Designing an antibody Fv against a Rothia dentocariosa metallo-endopeptidase

The target is an ImmA/IrrE family metallo-endopeptidase from Rothia dentocariosa, possibly just one domain of it. The binding site spans strands, loops and parts of helices.

Target sequence: MLYNPWQHAKALGMRIIERDFTDDNILGLYLGKGAIALNSSMTYPVARCILAHEIVHAEKHHEPGTGNQHPAWVAYIERECDRIAALRLITADDLQRLADCPAYERGGGDSR

Starting Fv: VH: EVQLQESGTELVKPGASVKISCKASGYDFTYSPMHWVKQRPEQGLEWIGYITPFDSEIKYNEKFKVKATLTADQSSSTAYMQLNSLTSEDSAVYFCKRFQLEEGGRDYWGQGTTLTVSS VL: DIELTQSPSSLSASLGGKVTITCKASQDVSNRVGWYQHKPGKGPRLLIHYYNSLAPGIPSRFRGSGSGRDYSFSISNLEGGDIATYYCLQHRNGYTFGGGTKLEIK

Predicted structure:
């Protein structure tokens, strides 16, 4: 029952384009209009996380060159995309393990 | 299952051209780059280039930029490599290949096309 | 174009032993190095990608390491099935293969 972002993107009608990126720090991009680019040099675990993040941008219609460009707003948007992607990557079994943790440790490990 | 089926063995004369095909199935051919690799016993493996079918983005190894021409046909899910002005140095096994992230980073190769250039 | 210098060109080792192969790039390849096994009559087989990540189904006795321009690949607990030619590959800017290392097992 693991979340599969490739299947999710397919169900949403998105196109996943594998690319060589000149900038090594770029691992994935939402290109707009339902197109997502992934760096062809990633490992599978990293690619799974990056694709999950870019799907959220696509779902929220974060079209390139649009929206508020203020650094604080951009940071908020990226954090929200990370949060939503992370919730999809976590399984029900992972949530049960968190519920079993001591309460004092859980408060320290969950700043959300 | 991903499969890459190459065209058969070719025997050609010097100065001619040949077009090698690679038919893909079992994945989304349009959005993944298809690579071509040359193999000779003494020279090992050499990367020729890639083509991404959806927009025909091509990158060549500079050594093969004049020798090889890469094309793709989305409707038939087939990639092509044309080799021009053949010499004995072009006698080799030629592979098409792709790397697939979504299945844990698997690598898929065609069976190879043996090209023999002889007078 | 990025050049790869692979060393040694050949190796001989005993069953159960360990071998190490090195690959030096002409410029920084930022961990975009793969390692391939090639046996006569078969297509090349990916063992390691992104310098240290095992491809699916590859046992952990195959290992990769390195950074920048300098990369290493090792095989532990050598088996007869490991007789092959091994290639490094850079995949940062196009592809470049190393010259290969022929492994024989006594």
């Amino acid at each position: 029952m693991l979340y599969n972002p490739w299947q999710h993107a397919k169900a949403l009608g998105m196109r996943i384009i594998e690319r060589d990126f000149t900038d090594d720090n770029i691992l994935g991009l939402y290109l707009g209009k339902g197109a997502i680019a992934l760096n062809s040099s990633m490992t599978y675990p990293v690619a799974r996380c990056i694709l999950a993040h870019e799907i959220v941008h696509a779902e929220k219609h974060h079209e390139p060159g649009t929206g508020n460009q203020h650094p604080a707003w951009v940071a908020y948007i990226e954090r929200e995309c990370d949060r939503i992607a992370a919730l999809r990557l976590i399984t029900a079994d992972d949530l049960q393990r968190l519920a079993d943790c001591p309460a004092y440790e859980r408060g320290g490990g969950d700043s959300r | 299952e991903v499969q890459l089926q190459e065209s058969g063995t070719e025997l050609v004369k010097p100065g001619a051209s040949v077009k090698i095909s690679c038919k893909a199935s079992g994945y989304d051919f349009t959005y993944s780059p298809m690579h071509w690799v040359k193999q000779r016993p003494e020279q090992g493996l050499e990367w020729i280039g890639y083509i991404t079918p959806f927009d025909s983005e091509i990158k060549y190894n500079e050594k093969f930029k004049v020798k090889a021409t890469l094309t793709a046909d989305q409707s038939s899910s087939t990639a092509y490599m044309q080799l021009n002005s053949l010499t004995s140095e072009d006698s080799a096994v030629y592979f098409c290949k792709r790397f697939q992230l979504e299945e844990g980073g698997r690598d898929y190769w065609g069976q190879g096309t043996t090209l023999t250039v002889s007078s | 174009d990025i050049e790869l210098t692979q060393s040694p060109s050949s190796l001989s080792a005993s069953l159960g032993g360990k071998v190490t192969i090195t690959c030096k790039a002409s410029q920084d390849v930022s961990n975009r190095v793969g390692w391939y096994q090639h046996k006569p009559g078969k297509g090349p087989r990916l063992l390691i990608h992104y310098y240290n990540s095992l491809a699916p189904g590859i046992p952990s006795r195959f290992r990769g390491s390195g950074s920048g321009r300098d990369y290493s690949f090792s095989i532990s607990n050598l088996e007869g099935g490991d007789i092959a030619t091994y290639y490094c590959l850079q995949h940062r800017n196009g592809y470049t293969f190393g010259g290969g290392t022929k492994l024989e097992i006594k």

Antibody residues carry H: for the heavy chain or L: for the light, and unprefixed residues belong to the target. Numbering is sequential along each chain rather than by an antibody scheme. All structures and binding outcomes here are computed, and none has been tested in the laboratory.

At the start, the heavy chain covers the strand from Arg15 to Arg19 and reaches Asp20, Trp6 and Ala47. The light chain meets the loop residues Asp24, Ser41 and Thr43. Each step is compared with the parent sequence, meaning the best design so far.

Q: In step 1, what does H:Phe99Leu do in CDR-H3?

A: Predicted binding is reduced. The phenylalanine only grazes Glu18 and Ser40, yet with leucine the complex cannot be modelled reliably. The ring may help support the loop. The parent sequence stays.

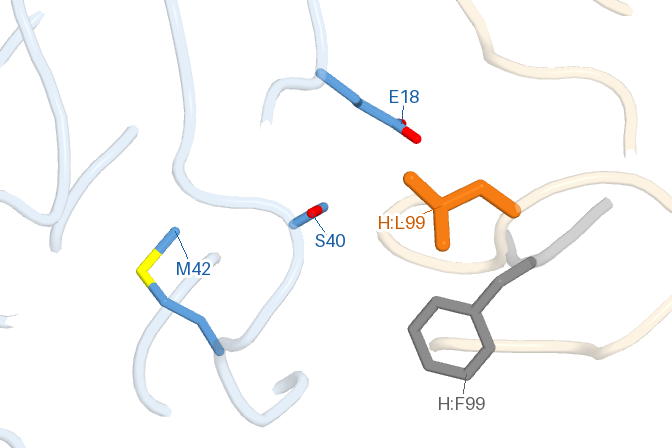
H:Phe99Leu near Glu18, Ser40 and Met42, with the old side chain gray, the new one orange and target residues blue. The close-ups each come from a single predicted structure, whose polar contacts are dashed; the text follows the consensus of the predictions, so the two can differ.

Q: In step 2, what comes of H:Leu101Ile in CDR-H3?

A: It leaves predicted binding essentially unchanged. Leucine lies against Ala47, whereas isoleucine rests on Thr43 and Tyr44, and the salt bridge from L:Arg32 to Asp24 is lost. This patch seems to accept either aliphatic shape, and leucine is retained.

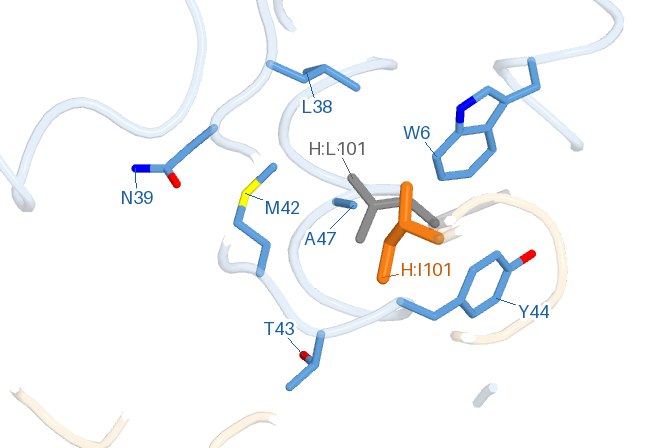
H:Leu101Ile with Thr43, Tyr44 and Ala47.

Q: Step 3 combines H:Phe99Leu with L:Arg92His in CDR-L3. What happens?

A: The pair reduces predicted binding and is dropped. No dependable pose emerges. Mostly neutral histidine is a poor stand-in for an arginine salt-bridged to Asp24, but H:Phe99Leu is unfavorable alone, so the histidine's share is unknown.

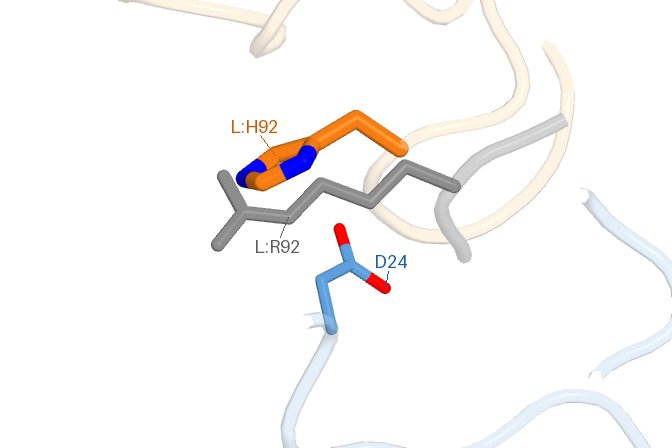
L:Arg92His beside Asp24.

Q: In step 4, how does H:Glu102Phe fare in CDR-H3?

A: Predicted binding is greatly reduced, so glutamate stays. It lies against Trp6, which might seem to invite an aromatic partner, but the phenylalanine variant has no convincing placement. A rigid ring may not fit where a flexible, charged chain does.

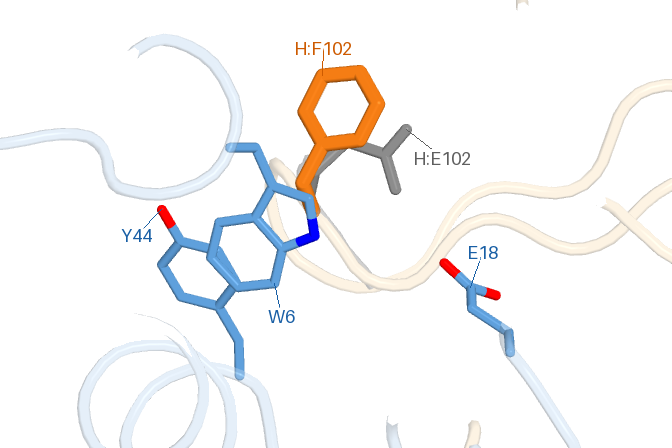
H:Glu102Phe with Trp6, Glu18 and Tyr44.

Q: In step 5, what does H:Glu102Tyr do at the same position?

A: This too sharply reduces predicted binding and is discarded. Again the contact with Trp6 gives way to an uncertain pose. The hydroxyl offers no rescue, suggesting that ring bulk or the missing charge is the trouble.

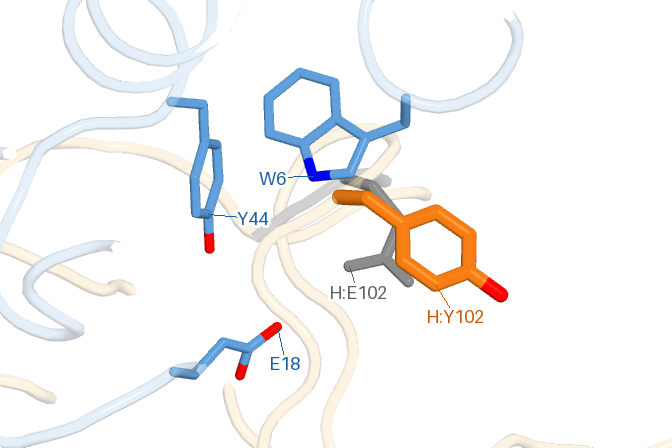
H:Glu102Tyr with Trp6, Glu18 and Tyr44.

Q: Step 6 makes H:Tyr31Arg and H:Pro33Ile in CDR-H1. What is the result?

A: Predicted binding is about unchanged, and neither is kept. Arginine preserves the backbone hydrogen bond with Glu18 but lacks tyrosine's packing on Arg15 and Ile17. Isoleucine meets Arg19 and Asp20, where proline met Glu18. The salt bridges from H:Arg98 to Glu18 and L:Arg32 to Asp24 disappear, as does L:His49's contact with Thr43. The new packing may offset these losses.

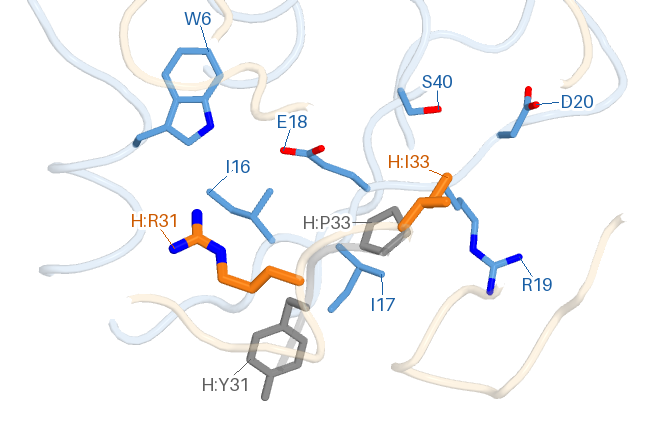
H:Tyr31Arg and H:Pro33Ile along Ile17, Glu18, Arg19 and Asp20.

Q: In step 7, what follows from L:His91Leu in CDR-L3?

A: Predicted binding is heavily reduced, and histidine remains. It fits against Ser41 and hydrogen-bonds to it through both backbone and side chain. Leucine's side chain cannot make such a bond, which plausibly explains why the variant finds no settled pose.

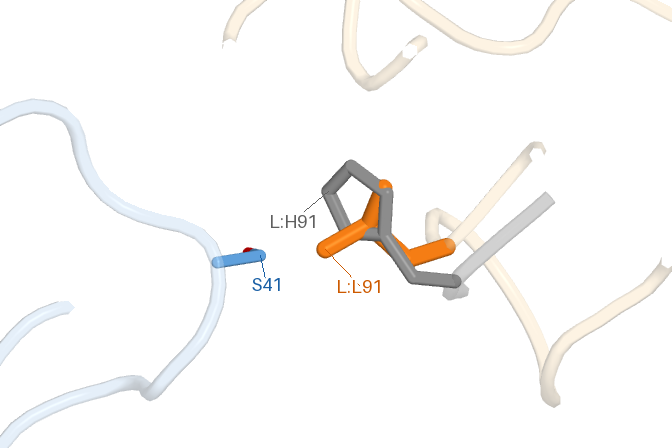
L:His91Leu beside Ser41.

Q: In step 8, what does H:Gln100Ile do in CDR-H3?

A: Predicted binding is improved, and this becomes the parent sequence. Glutamine has no lasting target contact, and isoleucine only brushes Glu18. Next to it, however, H:Leu101 now packs against Glu18 and H:Glu102 forms a salt bridge with Lys10, although the H:Arg98 bridge to Glu18 and the L:His49 contact with Thr43 are lost. The benefit probably comes indirectly, through a repositioned loop.

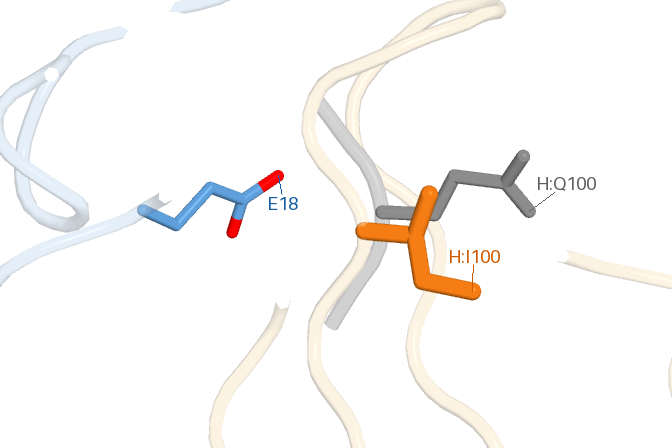
H:Gln100Ile near Glu18.

Q: Step 9 pairs H:Phe99Leu with L:Gly94Asp in CDR-L3. How does that fare?

A: Predicted binding is much reduced, so both are set aside. Leucine skims Glu18 and Ser40 as phenylalanine does, while aspartate loses glycine's faint contact with Asp20. L:Tyr95 gains a hydrogen bond to Asp20 and L:His49 returns to Thr43, so the contacts explain little. Repulsion between the aspartates or a strained loop may add to the earlier cost of H:Phe99Leu.

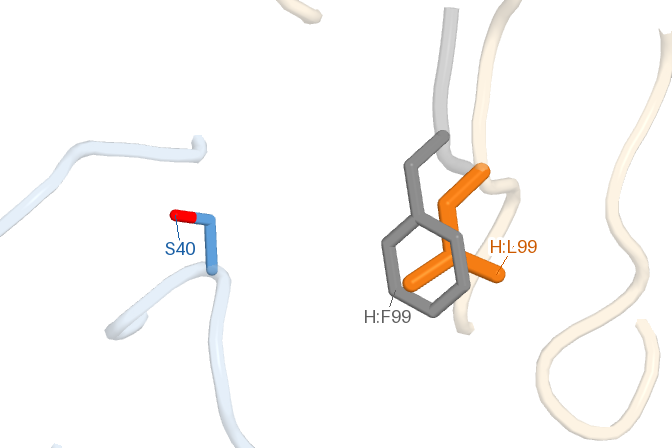
H:Phe99Leu near Ser40.

Q: In step 10, what comes of H:Ser32Lys in CDR-H1 with H:Gly104Val in CDR-H3?

A: Together they reduce predicted binding severely and are dropped. Lysine packs on Glu18 and hydrogen-bonds to the Ile16 backbone, and valine sits against Tyr44, where the old residues make only light contact. H:Glu57 also gains packing on Arg19, while H:Glu102 loses Lys10. These mostly added contacts do not account for the outcome.

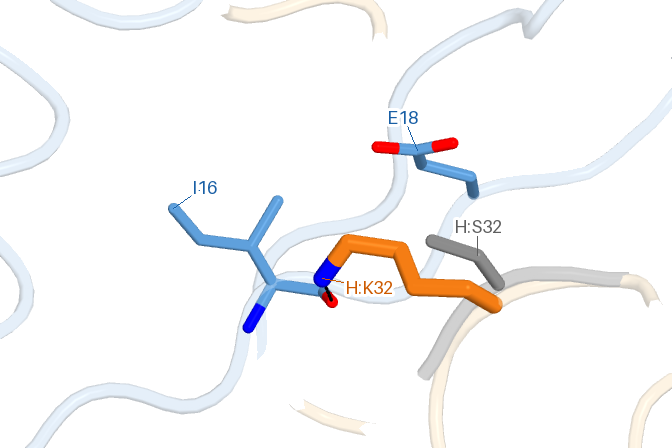
H:Ser32Lys with Ile16 and Glu18.

Q: Step 11 puts H:Ser32His and H:Gly104Tyr at those positions. What happens?

A: Predicted binding is effectively unchanged, and the parent sequence stands. Histidine presses on Glu18 and tyrosine on Tyr44. H:Leu101 adds Ser40 and Met42, and H:Glu102 gains a backbone hydrogen bond to Glu18. Since these large residues are tolerated, size alone is unlikely to explain step 10.

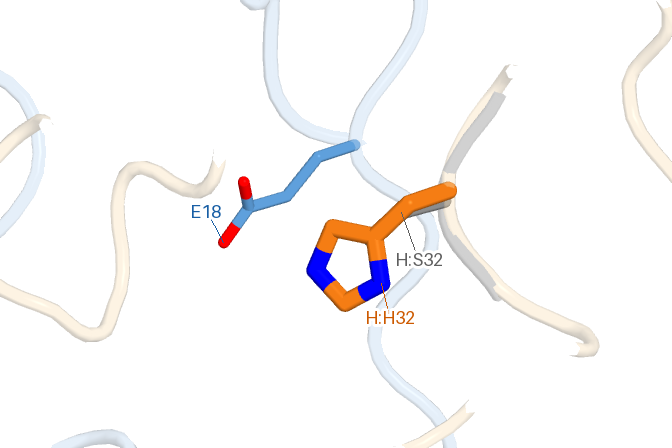
H:Ser32His beside Glu18.

Q: In step 12, what does H:Asp55Tyr do in CDR-H2?

A: It reduces predicted binding and is not kept. Aspartate's salt bridge with Arg19 is exchanged for ring packing on Ile17. The charge pair appears to be worth more, perhaps because H:Phe54 already covers Ile17.

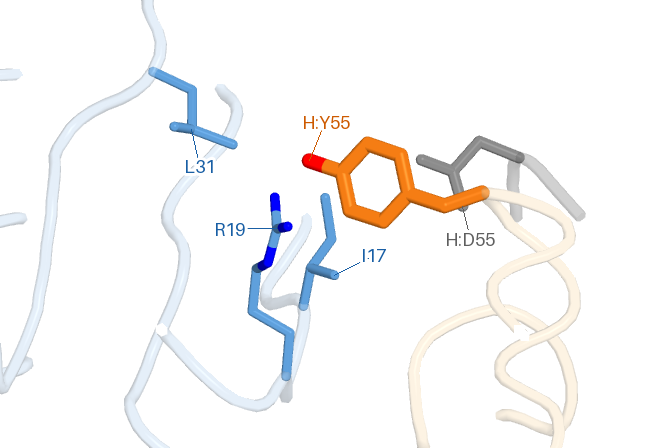
H:Asp55Tyr with Ile17, Arg19 and Leu31.

Q: Step 13 combines H:Leu101Arg and L:Arg92Asn. What is the result?

A: Predicted binding is drastically reduced, and both are discarded. In the parent sequence, the leucine nestles among Glu18, Leu38 and Ala47 with a backbone hydrogen bond to Glu18, and the arginine pairs with Asp24. The variant has no trustworthy pose. Putting charge into a partly nonpolar patch and removing a salt bridge could each be responsible.

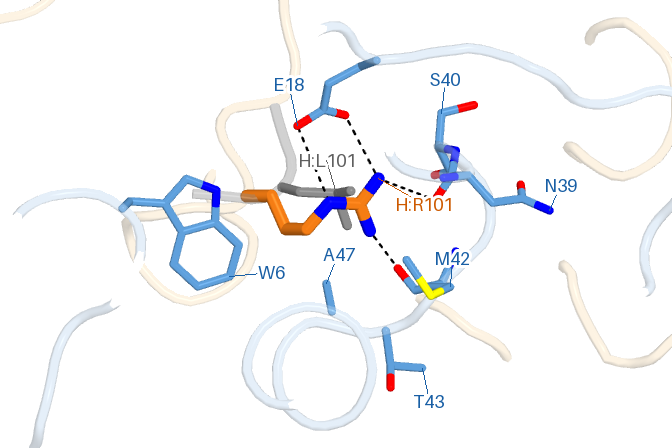
H:Leu101Arg with Glu18, Met42 and Ala47.

Q: In step 14, how does H:Tyr50Gln in CDR-H2 fare with H:Leu101Phe?

A: The reduction in predicted binding is large, so neither carries forward. Glutamine hardly reaches Asp20, which tyrosine packs against. Phenylalanine keeps Glu18 and Ala47 and adds Trp6, Ser40 and Met42, but loses Leu38 and the backbone hydrogen bond. L:Ser30 gains a hydrogen bond to Asp24, while H:Glu102 loses Lys10. Lost tyrosine packing or crowding by phenylalanine could explain this.

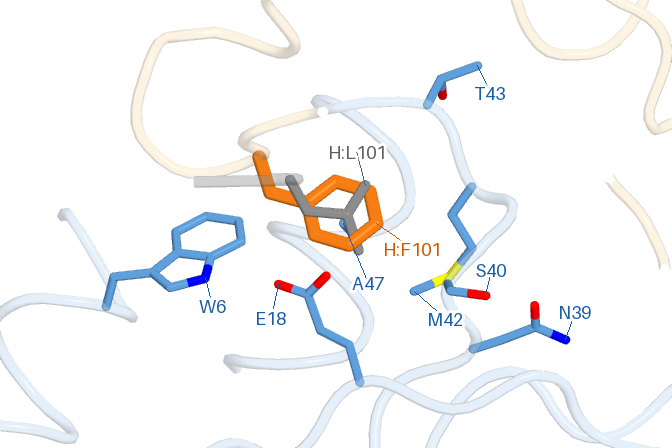
H:Leu101Phe with Trp6, Glu18, Ser40, Met42 and Ala47.

Q: Step 15 makes H:Glu57Asp in CDR-H2 and L:Tyr50Gln in CDR-L2. What follows?

A: Predicted binding stays roughly unchanged, and the parent sequence is retained. The shorter acid still pairs with Arg19. Glutamine keeps tyrosine's contact with Thr43 and adds a hydrogen bond to the Ser41 backbone. Each seems able to do its predecessor's job.

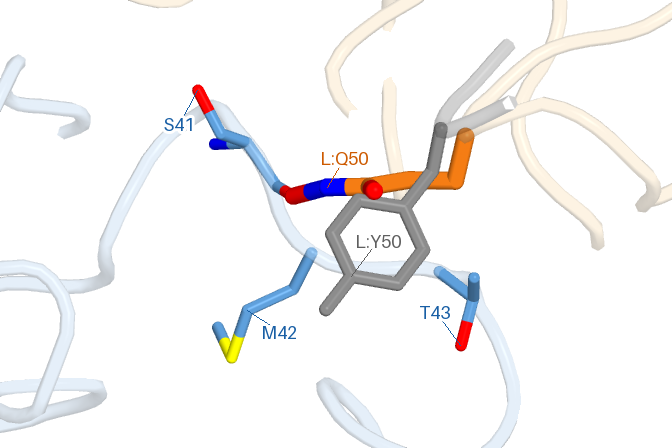
L:Tyr50Gln with Ser41, Met42 and Thr43.

Q: In step 16, what do L:Val29Ile and L:Ser30Arg do in CDR-L1?

A: They improve predicted binding, and both join the parent sequence. Neither valine nor isoleucine holds a target contact. Unlike serine, arginine reaches far enough to form a salt bridge with Asp24 and a hydrogen bond with Asn25. L:Tyr95 also engages Asp20, and H:Leu101 adds Met42. A positive charge suits this acidic loop, making arginine the likelier contributor, though it is not tested alone.

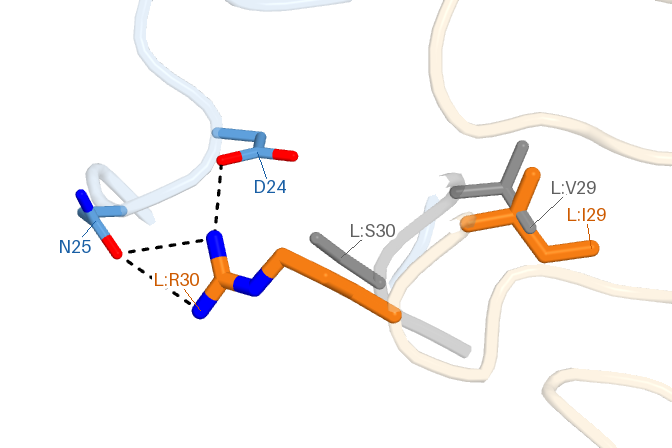
L:Ser30Arg and L:Val29Ile with Asp24 and Asn25.

Q: Step 17 pairs H:Ile100Ser with H:Leu101Ile. What happens?

A: Predicted binding is about unchanged, so the parent sequence holds. Serine gives up the slight contact with Glu18. Isoleucine again moves to Thr43 and Tyr44, leaving leucine's partners Glu18, Leu38, Met42 and Ala47, and L:His49 loses a hydrogen bond to the Met42 backbone. The loop seems to have an alternative fit that needs no hydrophobic residue at H:100.

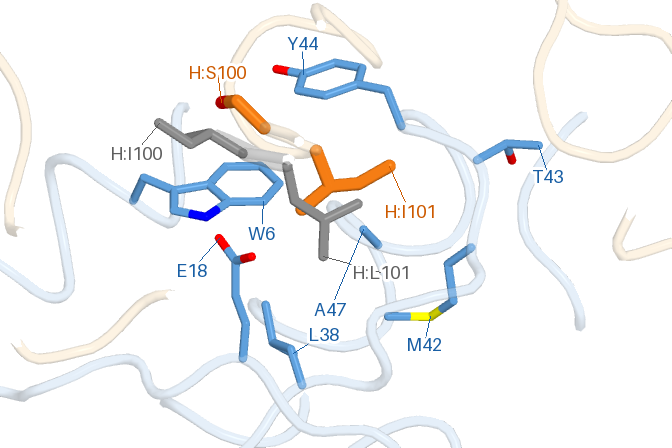
H:Ile100Ser and H:Leu101Ile with Glu18, Thr43, Tyr44 and Ala47.

Q: In step 18, what comes of H:Pro33Asn in CDR-H1?

A: Predicted binding is improved, and the substitution is kept. Proline rests on Glu18, whereas asparagine only skirts Glu18, Arg19 and Asp20. Nearby H:Tyr31 trades Arg15 and Ile17 for packing on Ile16 and hydrogen bonds to Trp6 and Glu18, while H:Leu101 leaves Leu38. Replacing proline may let the tyrosine settle differently, an option missing in step 6, where it is replaced too.

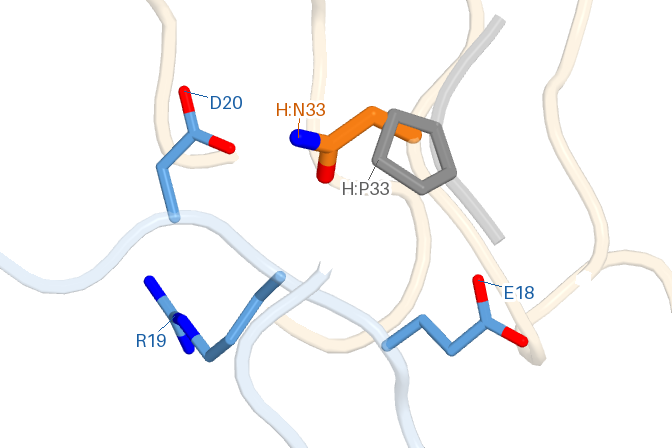
H:Pro33Asn with Glu18, Arg19 and Asp20.

The best design overall carries H:Pro33Asn, H:Gln100Ile, L:Val29Ile and L:Ser30Arg. Its predicted binding is greatly improved over the start, though the modelled interface has only moderate confidence.

Final Fv: VH: EVQLQESGTELVKPGASVKISCKASGYDFTYSNMHWVKQRPEQGLEWIGYITPFDSEIKYNEKFKVKATLTADQSSSTAYMQLNSLTSEDSAVYFCKRFILEEGGRDYWGQGTTLTVSS VL: DIELTQSPSSLSASLGGKVTITCKASQDIRNRVGWYQHKPGKGPRLLIHYYNSLAPGIPSRFRGSGSGRDYSFSISNLEGGDIATYYCLQHRNGYTFGGGTKLEIK

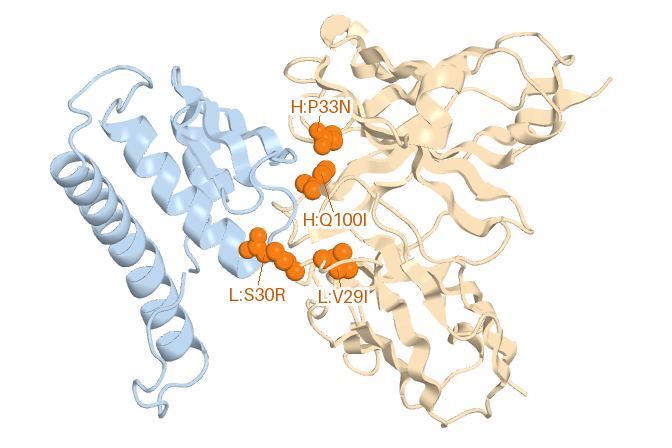
The whole final complex, with the target pale blue, the binder pale orange and side chains that differ from the start as orange spheres.

The predictions favor a binder that matches the site's charges, with arginines at L:30, L:32 and L:92 around Asp24 and acids at H:55 and H:57 facing Arg19. They favor hydrogen-bonding rings at L:His91 for Ser41, at H:Tyr50 and L:Tyr95 for Asp20, and at H:Tyr31 for Trp6 and Glu18, with H:Phe54 covering Arg15 and Ile17. CDR-H3 does best with phenylalanine at H:99, leucine or isoleucine at H:101, and glutamate at H:102 against Trp6. Asparagine at H:33 and isoleucine at H:100 appear to help by positioning their neighbors.

The predictions disfavor aromatic rings at H:102, leucine at H:99 or L:91, and trading the acid at H:55 for tyrosine. Arginine or phenylalanine at H:101 and aspartate at L:94 are also suspect, though seen only in combinations. Extra contacts alone do not reliably improve predicted binding to this target.